The target is the flagellar protein FliL from an unclassified Burkholderia.

Target sequence: MLIWGGGGTVLLTALAAGGIWSYQNQAANTPHAAAPPAAADTHKYISVDRIVVMLRMPPDAGFVPPYVEETHYAVLDLVLKTTPAQEAMARAHIPLLRSIAVRVAARYTLEDVRRKNLSEISASLNRAFISSYKGRHVEMPFEKAMISRLLVE

Starting nanobody, numbered sequentially along the chain: QVQLVESGGGLVQAGDSLRLSCAASGLTVSDVTIGWFRQAPGREREFVASIRWSGIIEYGTDSVKGRFAISRDNAKNTMYLQMNSLKPEDTAVYYCAALVLENDYRRKVYWGQGTQVTVSS

Predicted starting complex, target first:
Amino acid sequence: MLIWGGGGTVLLTALAAGGIWSYQNQAANTPHAAAPPAAADTHKYISVDRIVVMLRMPPDAGFVPPYVEETHYAVLDLVLKTTPAQEAMARAHIPLLRSIAVRVAARYTLEDVRRKNLSEISASLNRAFISSYKGRHVEMPFEKAMISRLLVE
Amino acid sequence: QVQLVESGGGLVQAGDSLRLSCAASGLTVSDVTIGWFRQAPGREREFVASIRWSGIIEYGTDSVKGRFAISRDNAKNTMYLQMNSLKPEDTAVYYCAALVLENDYRRKVYWGQGTQVTVSS
Repeated sequence: MLIWGGGGTVLLTALAAGGIWSYQNQAANTPHAAAPPAAADTHKYISVDRIVVMLRMPPDAGFVPPYVEETHYAVLDLVLKTTPAQEAMARAHIPLLRSIAVRVAARYTLEDVRRKNLSEISASLNRAFISSYKGRHVEMPFEKAMISRLLVE
Repeated sequence: QVQLVESGGGLVQAGDSLRLSCAASGLTVSDVTIGWFRQAPGREREFVASIRWSGIIEYGTDSVKGRFAISRDNAKNTMYLQMNSLKPEDTAVYYCAALVLENDYRRKVYWGQGTQVTVSS
């Protein structure tokens, strides 16, 4: 099974990557103490792969270069930064997040995608996610979405 | 129903001028990209010139650029190709074409029937 972010699925069981936090809670010898253990990465990372979006046709297109009628698509892969407490809710909401991502990206033309950097696209996606949850009066179950891959076909 | 009807073709001598017309119905020439293609016997159809609804004009080759001028008359819903300094290699069937946005995500090209231009040496 190829999951976009397939390594990410394994890696997003971040319990293995975060290190063992639990044994560092005992009282330490503070005056000469070993530094407090580094905070384990408590975040969970969820892949949302293969969001396929049909791109808009610019109304003012030309025949040059030699031209065929064809539809262009963007394929977008996201990673959600969430927590163990919110992970289940974030996964349950993936269909909603896919729908929002499609609506955001469907406003782009091929040229828009080629000219924009990932930071701009990511910011637009996160604003749309935040706005959607605010309008629904529901807490967003992740901190942010990050783009892990963007292809144009 | 979209229709594009070319006229103005004919037999001329090298160095002569011709003006081709493309009368459109079922679409508005100022709302689309409209242009000319040509096809000589045994060759692939090639782009000649176009005008976008925004007014941007594009030509297919440098040899066409400077001799041919594309224009449109929105009141008559007609596009023109003024062809000057005609050469035997300009001999072809000239087709009017319109690039129409079918919906936000898809385009369609409509073609006319063509008009013959023959330039004798």

Every structure described here, and every gain or loss in binding, is a computational estimate rather than a measurement.

## Mutant 1: positions 50, 97 and 107

Changing the binder's Ser50 to Ile, Ala97 to Tyr and Arg107 to Met sharply decreases predicted affinity. In the starting design, Ser50 and Ala97 both lie against target Phe63, while Arg107 touches target Met57 and Ala61 and hydrogen-bonds to the backbone of target Pro58. The mutant has no reliable pose. Crowding around Phe63 and loss of the hydrogen bond are both plausible causes, and the starting design remains the current lead.

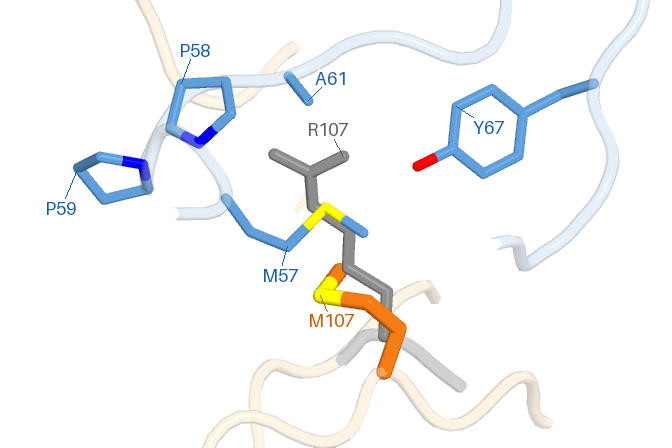
Binder Arg107 (gray) to Met (orange), laid onto the earlier pose, with target Met57, Pro58, Pro59, Ala61 and Tyr67 in blue. Each close-up shows one of several predicted models, with close polar atoms joined by dashes; some don't hold up in repeat predictions, and the text doesn't count them.

## Mutant 2: position 35

With Gly35 to Leu in CDR1, the binder scores far below the current lead. Gly35 only grazes target Phe63, and the leucine version cannot be placed confidently on FliL. A glycine near an aromatic ring can look like a gap to fill, but its lack of a side chain may be what leaves room for the ring.

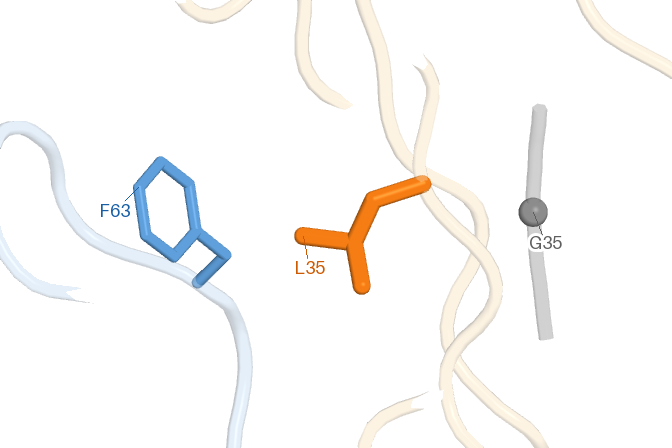
Binder Gly35 to Leu, beside target Phe63.

## Mutant 3: positions 54 and 105

The mutant combining Ser54 to Asn and Tyr105 to Leu is expected to be a much weaker binder. In the current lead, Ser54 hydrogen-bonds to target Asp60, and Tyr105 rests against target Met54, Leu55, Arg56 and Ala106. Leucine lacks the broad ring that covers this patch, and asparagine could upset the geometry at Asp60. No dependable complex emerges, and the two effects cannot be separated.

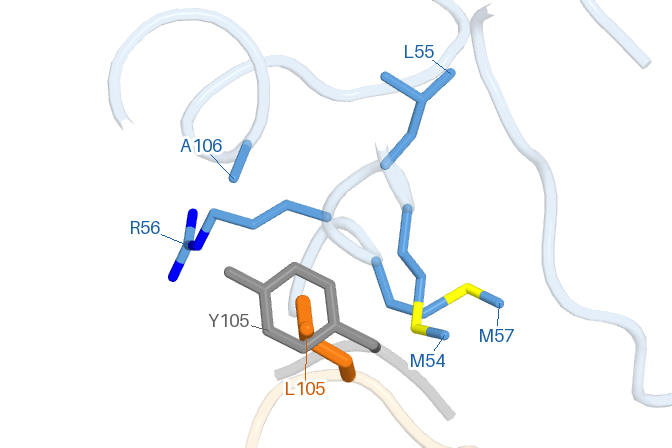
Binder Tyr105 to Leu, laid onto the earlier pose, with target Met54 through Met57 and Ala106.

## Mutant 4: position 52

Predicted affinity decreases with Arg52 to Asn in CDR2. The arginine runs along target Asp60, Ala61 and Gly62 and hydrogen-bonds to the Asp60 backbone. Asparagine may be poorly shaped to reproduce these contacts, though the mutant's pose is too uncertain to confirm this.

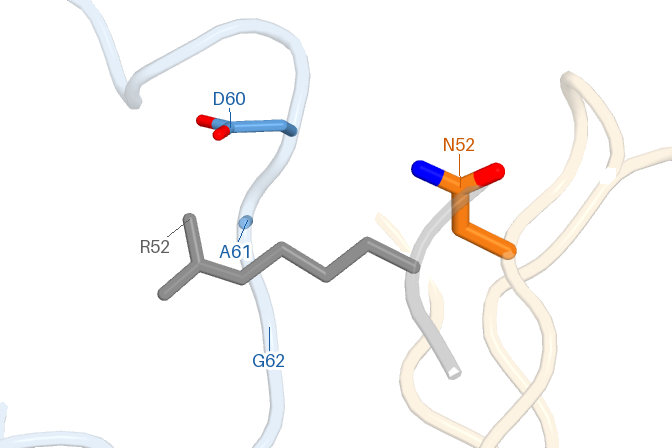
Binder Arg52 to Asn, near target Asp60, Ala61 and Gly62.

## Mutant 5: positions 97 and 106

Together, Ala97 to Pro and Arg106 to Met leave the binder scoring far below the current lead. Ala97 contacts target Phe63, whereas binder Arg106 only brushes target Met57 and Thr71. The new contacts cannot be trusted. Proline may distort the strand entering CDR3, since it lacks a backbone NH, but losing the arginine could also matter.

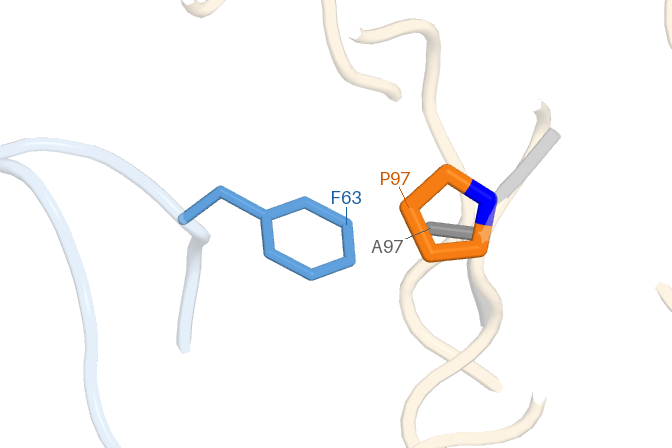
Binder Ala97 to Pro, overlaid on the earlier pose beside target Phe63.

## Mutant 6: position 104

Asp104 to Pro in CDR3 increases predicted affinity. The aspartate forms a backbone-to-backbone hydrogen bond with target Met57. Proline keeps that bond and adds packing against target Arg56, although binder Arg107 loses its contact with target Ala61. The gain may come from the new packing, or from proline holding the loop in a suitable shape. This mutant becomes the current lead.

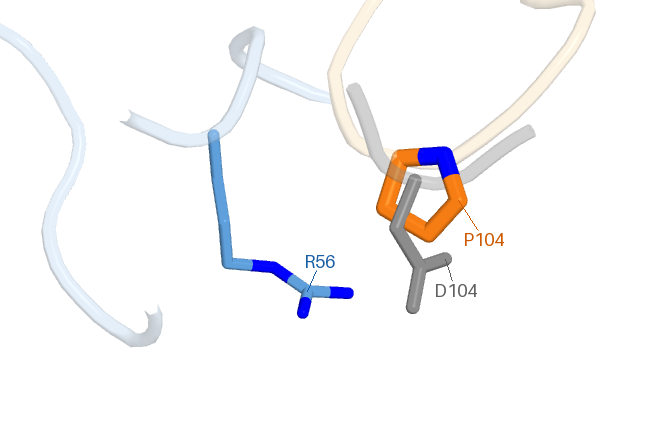
Binder Asp104 to Pro, next to target Arg56.

## Mutant 7: positions 53, 106 and 109

Adding Trp53 to Arg, Arg106 to Gly and Val109 to Asn is expected to give a weaker binder. Trp53 lies against target Pro59 and Asp60 and hydrogen-bonds to the latter, while Arg53 offers only a backbone hydrogen bond to Asp60. Binder position 109 trades packing on target Phe63 for a hydrogen bond to the backbone of target Tyr67, and binder position 106 stays marginal. Binder Arg107 also loses its bond to target Pro58. The new polar contacts apparently do not make up for what is lost.

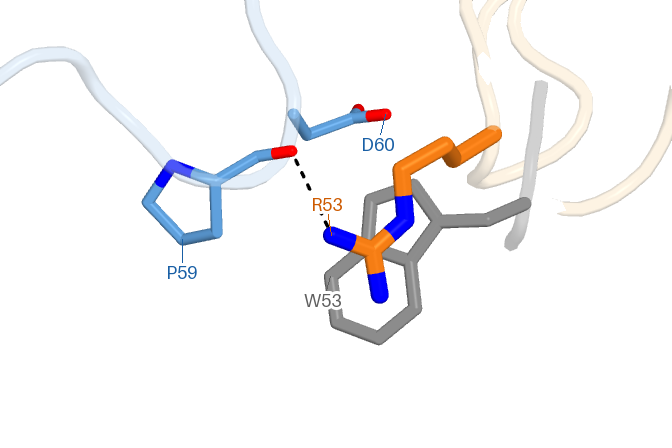
Binder Trp53 to Arg, with target Pro59 and Asp60.

## Mutant 8: positions 34 and 105

A large decrease in predicted affinity follows the binder mutations Ile34 to Val and Tyr105 to Ser. Ile34 hardly reaches target Phe63, but Tyr105 covers target Met54, Leu55 and Arg56 and hydrogen-bonds to target Thr71 and the backbone of target Ala106. Serine is too small to span that surface, making it the likelier cause, although the mutations are not tested apart and the pose is unresolved.

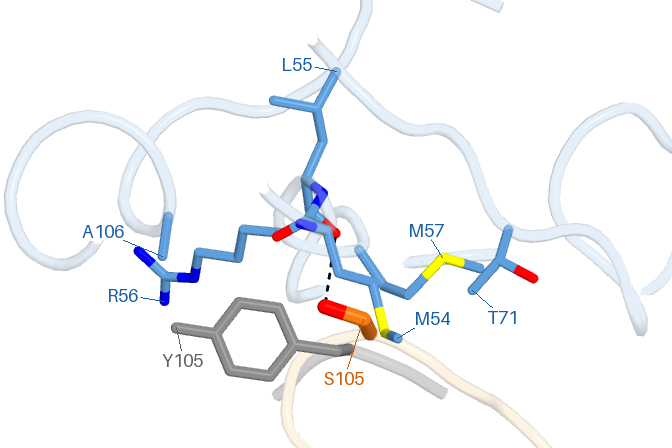
Binder Tyr105 to Ser, with target Met54 through Met57, Thr71 and Ala106.

## Mutant 9: positions 99, 105 and 107

The CDR3 combination of Leu99 to Trp, Tyr105 to Phe and Arg107 to Trp scores far below the current lead. Leu99 sits against target Ala61 and Phe63, where tryptophan may be too bulky. Phenylalanine lacks the hydroxyl that probably links Tyr105 to the backbone of target Ala106, and replacing Arg107 puts its bond to target Pro58 at risk. Without a credible pose, each explanation stays open.

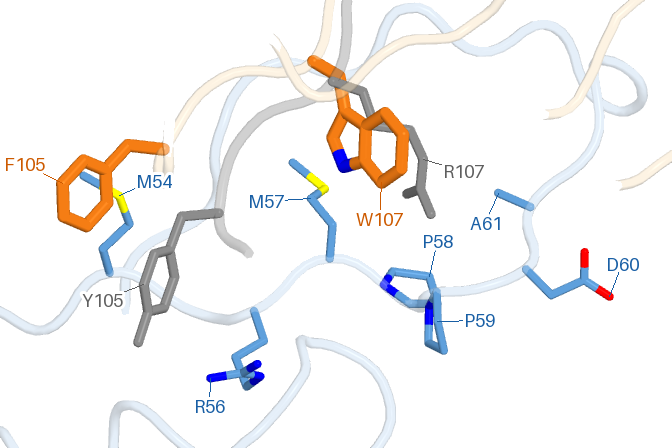
Binder Arg107 to Trp and Tyr105 to Phe, laid onto the earlier pose, with target Met54 and Arg56 through Ala61.

## Mutant 10: positions 53 and 99

With Trp53 to Gln and Leu99 to Arg, the nanobody is expected to be a stronger binder. Arg99 preserves leucine's packing against target Ala61 and Phe63 and adds a hydrogen bond to the backbone of target Pro58, which binder Arg107 gives up. Gln53 loses the tryptophan's packing and bonds to target Asp60 through its own backbone. In the framework, Phe37 gains contact with target Tyr67 as Phe47 leaves target Val64.

Arginine plausibly suits position 99 because its aliphatic stem can pack while its tip reaches a carbonyl, but neither mutation can be credited alone. Both join Pro104 in the current lead.

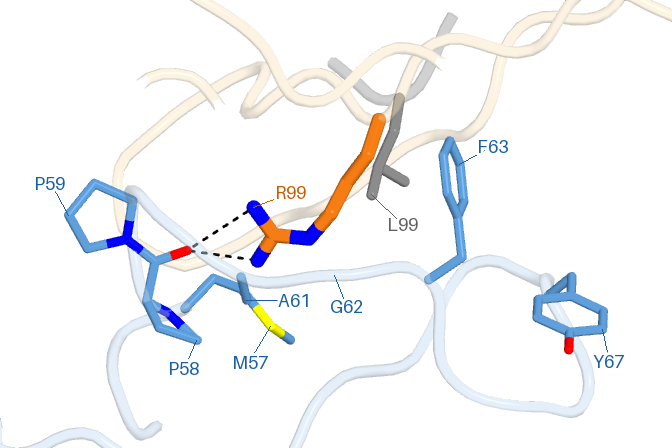
Binder Leu99 to Arg, among target residues including Pro58, Ala61, Phe63 and Tyr67.

## Mutant 11: positions 101 and 105

Predicted affinity decreases steeply when the binder takes Leu101 to Met and Tyr105 to Arg. Leu101 makes nonpolar contact with target Met57 and Pro59, and Tyr105 still covers target Met54 through Arg56 and Ala106. The mutant settles into no convincing pose. A flexible positive side chain near target Arg56 is probably a poor substitute for the ring, though the methionine may contribute too.

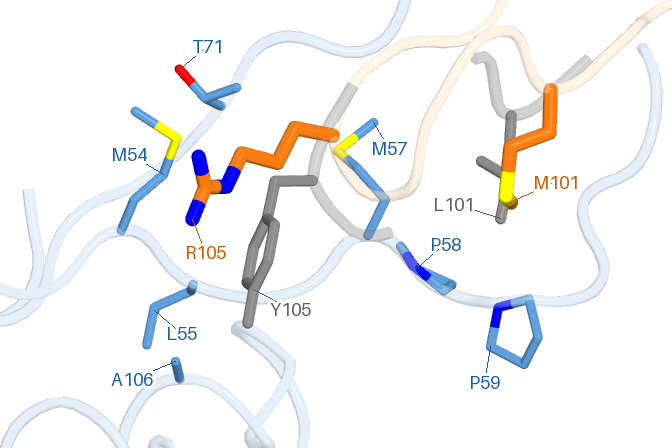
Binder Tyr105 to Arg and Leu101 to Met, with target residues including Met54, Met57, Pro59 and Ala106.

## Mutant 12: position 109

On its own, the binder mutation Val109 to Asn scores below the current lead. Valine packs against target Phe63, which asparagine only skims. Elsewhere, binder Arg99 loses its bond to target Pro58 and its contact with target Ala61, and binder Leu101 leaves target Pro59. In this background, valine seems to help seat CDR3 as a whole, and the return of binder Arg107's bond to Pro58 does not compensate.

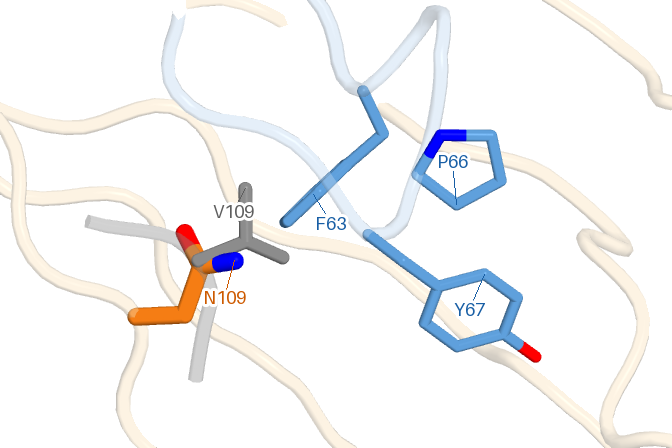
Binder Val109 to Asn, near target Phe63, Pro66 and Tyr67.

## Mutant 13: positions 53 and 101

A weaker binder is expected from Gln53 to Lys with Leu101 to Arg. Lys53 no longer makes the backbone hydrogen bond to target Asp60. Arg101 keeps contact with target Pro59 but loses target Met57 and brings its positive charge close to target Arg56. Binder Arg99's bond to target Pro58 also disappears. Repulsion and lost contacts may both contribute.

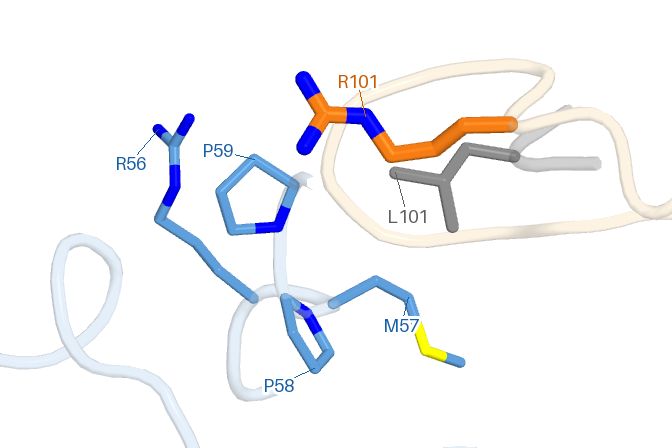
Binder Leu101 to Arg, with target Arg56 through Pro59.

## Mutant 14: position 106

Mutating binder Arg106 to Tyr decreases predicted affinity. Although marginal in earlier models, this arginine forms a salt bridge with target Glu69 in the current lead. Neutral tyrosine cannot replace it and merely grazes target Met57. Binder Arg99 and Leu101 also lose some of their contacts, and gains elsewhere, at target Val64 and between binder Arg107 and target Pro58, appear insufficient.

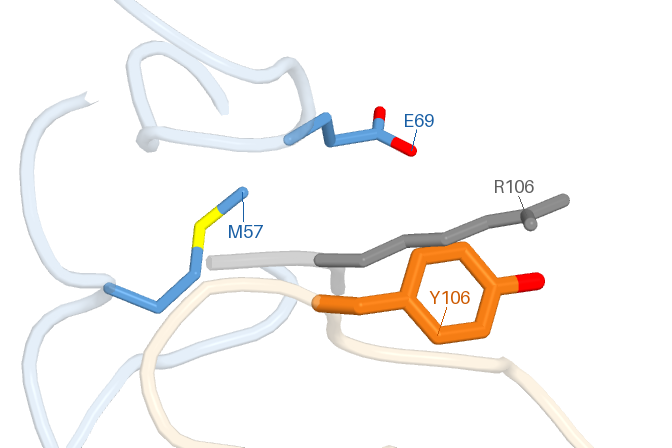
Binder Arg106 to Tyr, with target Met57 and Glu69.

## Mutant 15: positions 33 and 99

The binder carrying Thr33 to Glu and Arg99 to Leu scores far below the current lead. Thr33 touches target Phe63 and hydrogen-bonds to the backbone of target Ala61, while Arg99 bonds to target Pro58 in a way leucine's side chain cannot. The mutant's placement is uncertain. Since earlier leads tolerate Leu99, suspicion falls on the larger, negative glutamate near target Asp60, but it is not tested alone.

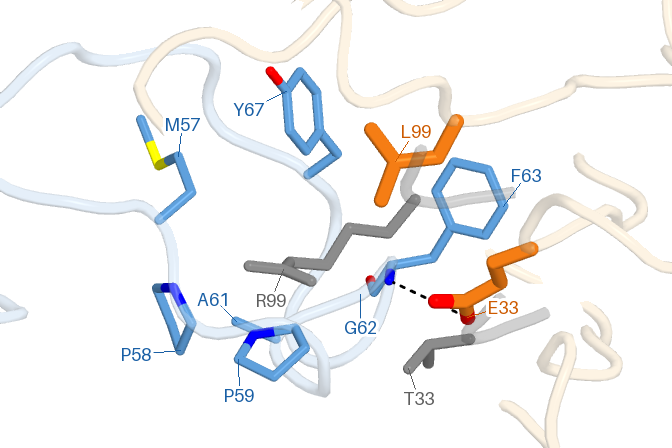
Binder Arg99 to Leu and Thr33 to Glu, with target residues including Pro58, Ala61 and Phe63.

## Mutant 16: positions 52, 58 and 109

Predicted affinity increases with the binder mutations Arg52 to His, Glu58 to Thr and Val109 to Asn. His52 exchanges arginine's packing along target Asp60 through Gly62 for a hydrogen bond to the Asp60 backbone. Binder Glu58 scarcely meets the target, and Thr58 makes no consistent contact. Asn109 this time keeps the packing against target Phe63.

The surrounding network also shifts. Binder Thr33 moves its hydrogen bond from target Ala61 to Asp60, and binder Arg99 gains a salt bridge with Asp60 and contact with target Gly62, while binder Gln53 and Ser54 lose their backbone bonds to Asp60. Because Asn109 alone scores lower, the benefit presumably comes from the CDR2 mutations or from the combination. All three are carried forward.

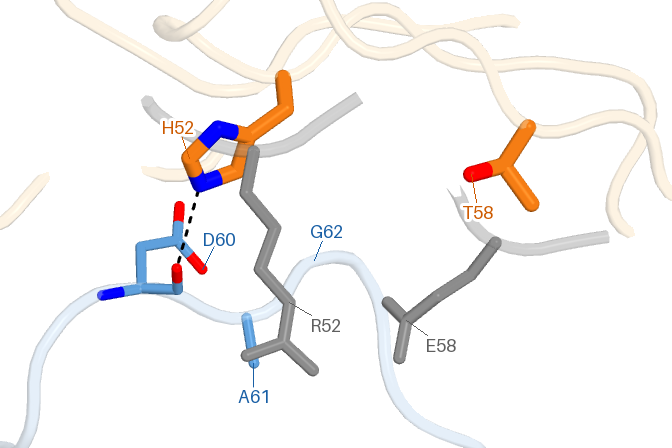
Binder Arg52 to His and Glu58 to Thr, with target Asp60, Ala61 and Gly62.

## Mutant 17: positions 35, 99 and 105

Gly35 to Trp, Arg99 to Leu and Tyr105 to Met together are expected to make a far weaker binder. Arg99 now forms salt bridges with target Asp60 and Glu70, which leucine cannot supply. Tryptophan adds bulk beside target Phe63, and methionine removes the ring lying on target Met54 through Arg56. Any of these could explain the drop, and no trustworthy pose distinguishes them.

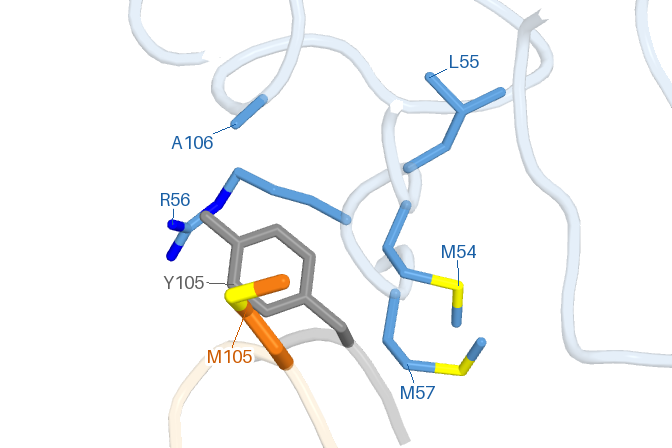
Binder Tyr105 to Met, overlaid on the earlier pose, with target Met54 through Met57 and Ala106.

## What FliL wants from a binder

Mutant 16 is the best design overall and scores far above the start, with moderate confidence in its modelled interface. It carries Arg52 to His, Trp53 to Gln, Glu58 to Thr, Leu99 to Arg, Asp104 to Pro and Val109 to Asn.

Final sequence: QVQLVESGGGLVQAGDSLRLSCAASGLTVSDVTIGWFRQAPGREREFVASIHQSGIITYGTDSVKGRFAISRDNAKNTMYLQMNSLKPEDTAVYYCAARVLENPYRRKNYWGQGTQVTVSS

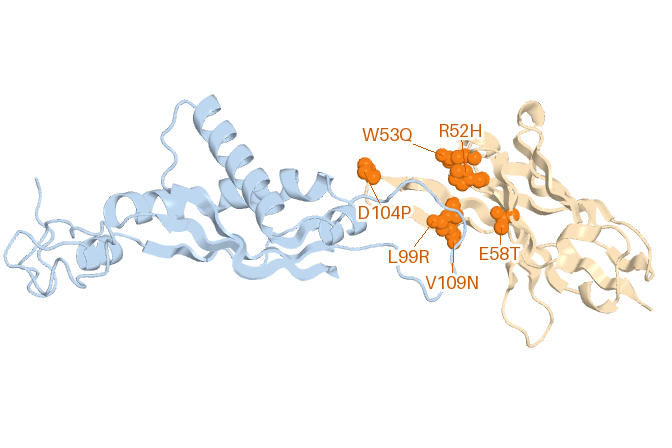
The final complex, with the target pale blue, the binder pale orange and side chains that differ from the start as orange spheres.

The predictions favor a binder that surrounds target Phe63 without crowding it. Binder Thr33, Phe37, Ser50, Ala97, Arg99 and Asn109 line this site. Keeping Gly35 is directly supported, while the case for small residues at 33, 50 and 97 rests on combined mutations. Asn109 is favored only together with His52 and Thr58, so it should not be transferred alone.

Around target Asp60, the models favor hydrogen-bonding partners at binder positions 33 and 52, and an arginine at 99 that both packs and pairs with target Asp60 and Glu70. Polarity alone is not enough at 52, where asparagine scores below arginine.

Along target Met54 through Met57, the preferred CDR3 has a nonpolar Leu101, a Pro104 that preserves backbone pairing, and Tyr105 with its ring and hydroxyl. Every mutant replacing that tyrosine scores far lower, although each carries other mutations. The predictions also favor keeping binder Arg106 and, less directly, Arg107, and avoiding added bulk beside target Phe63, an acidic residue at binder position 33, or new positive charge near target Arg56.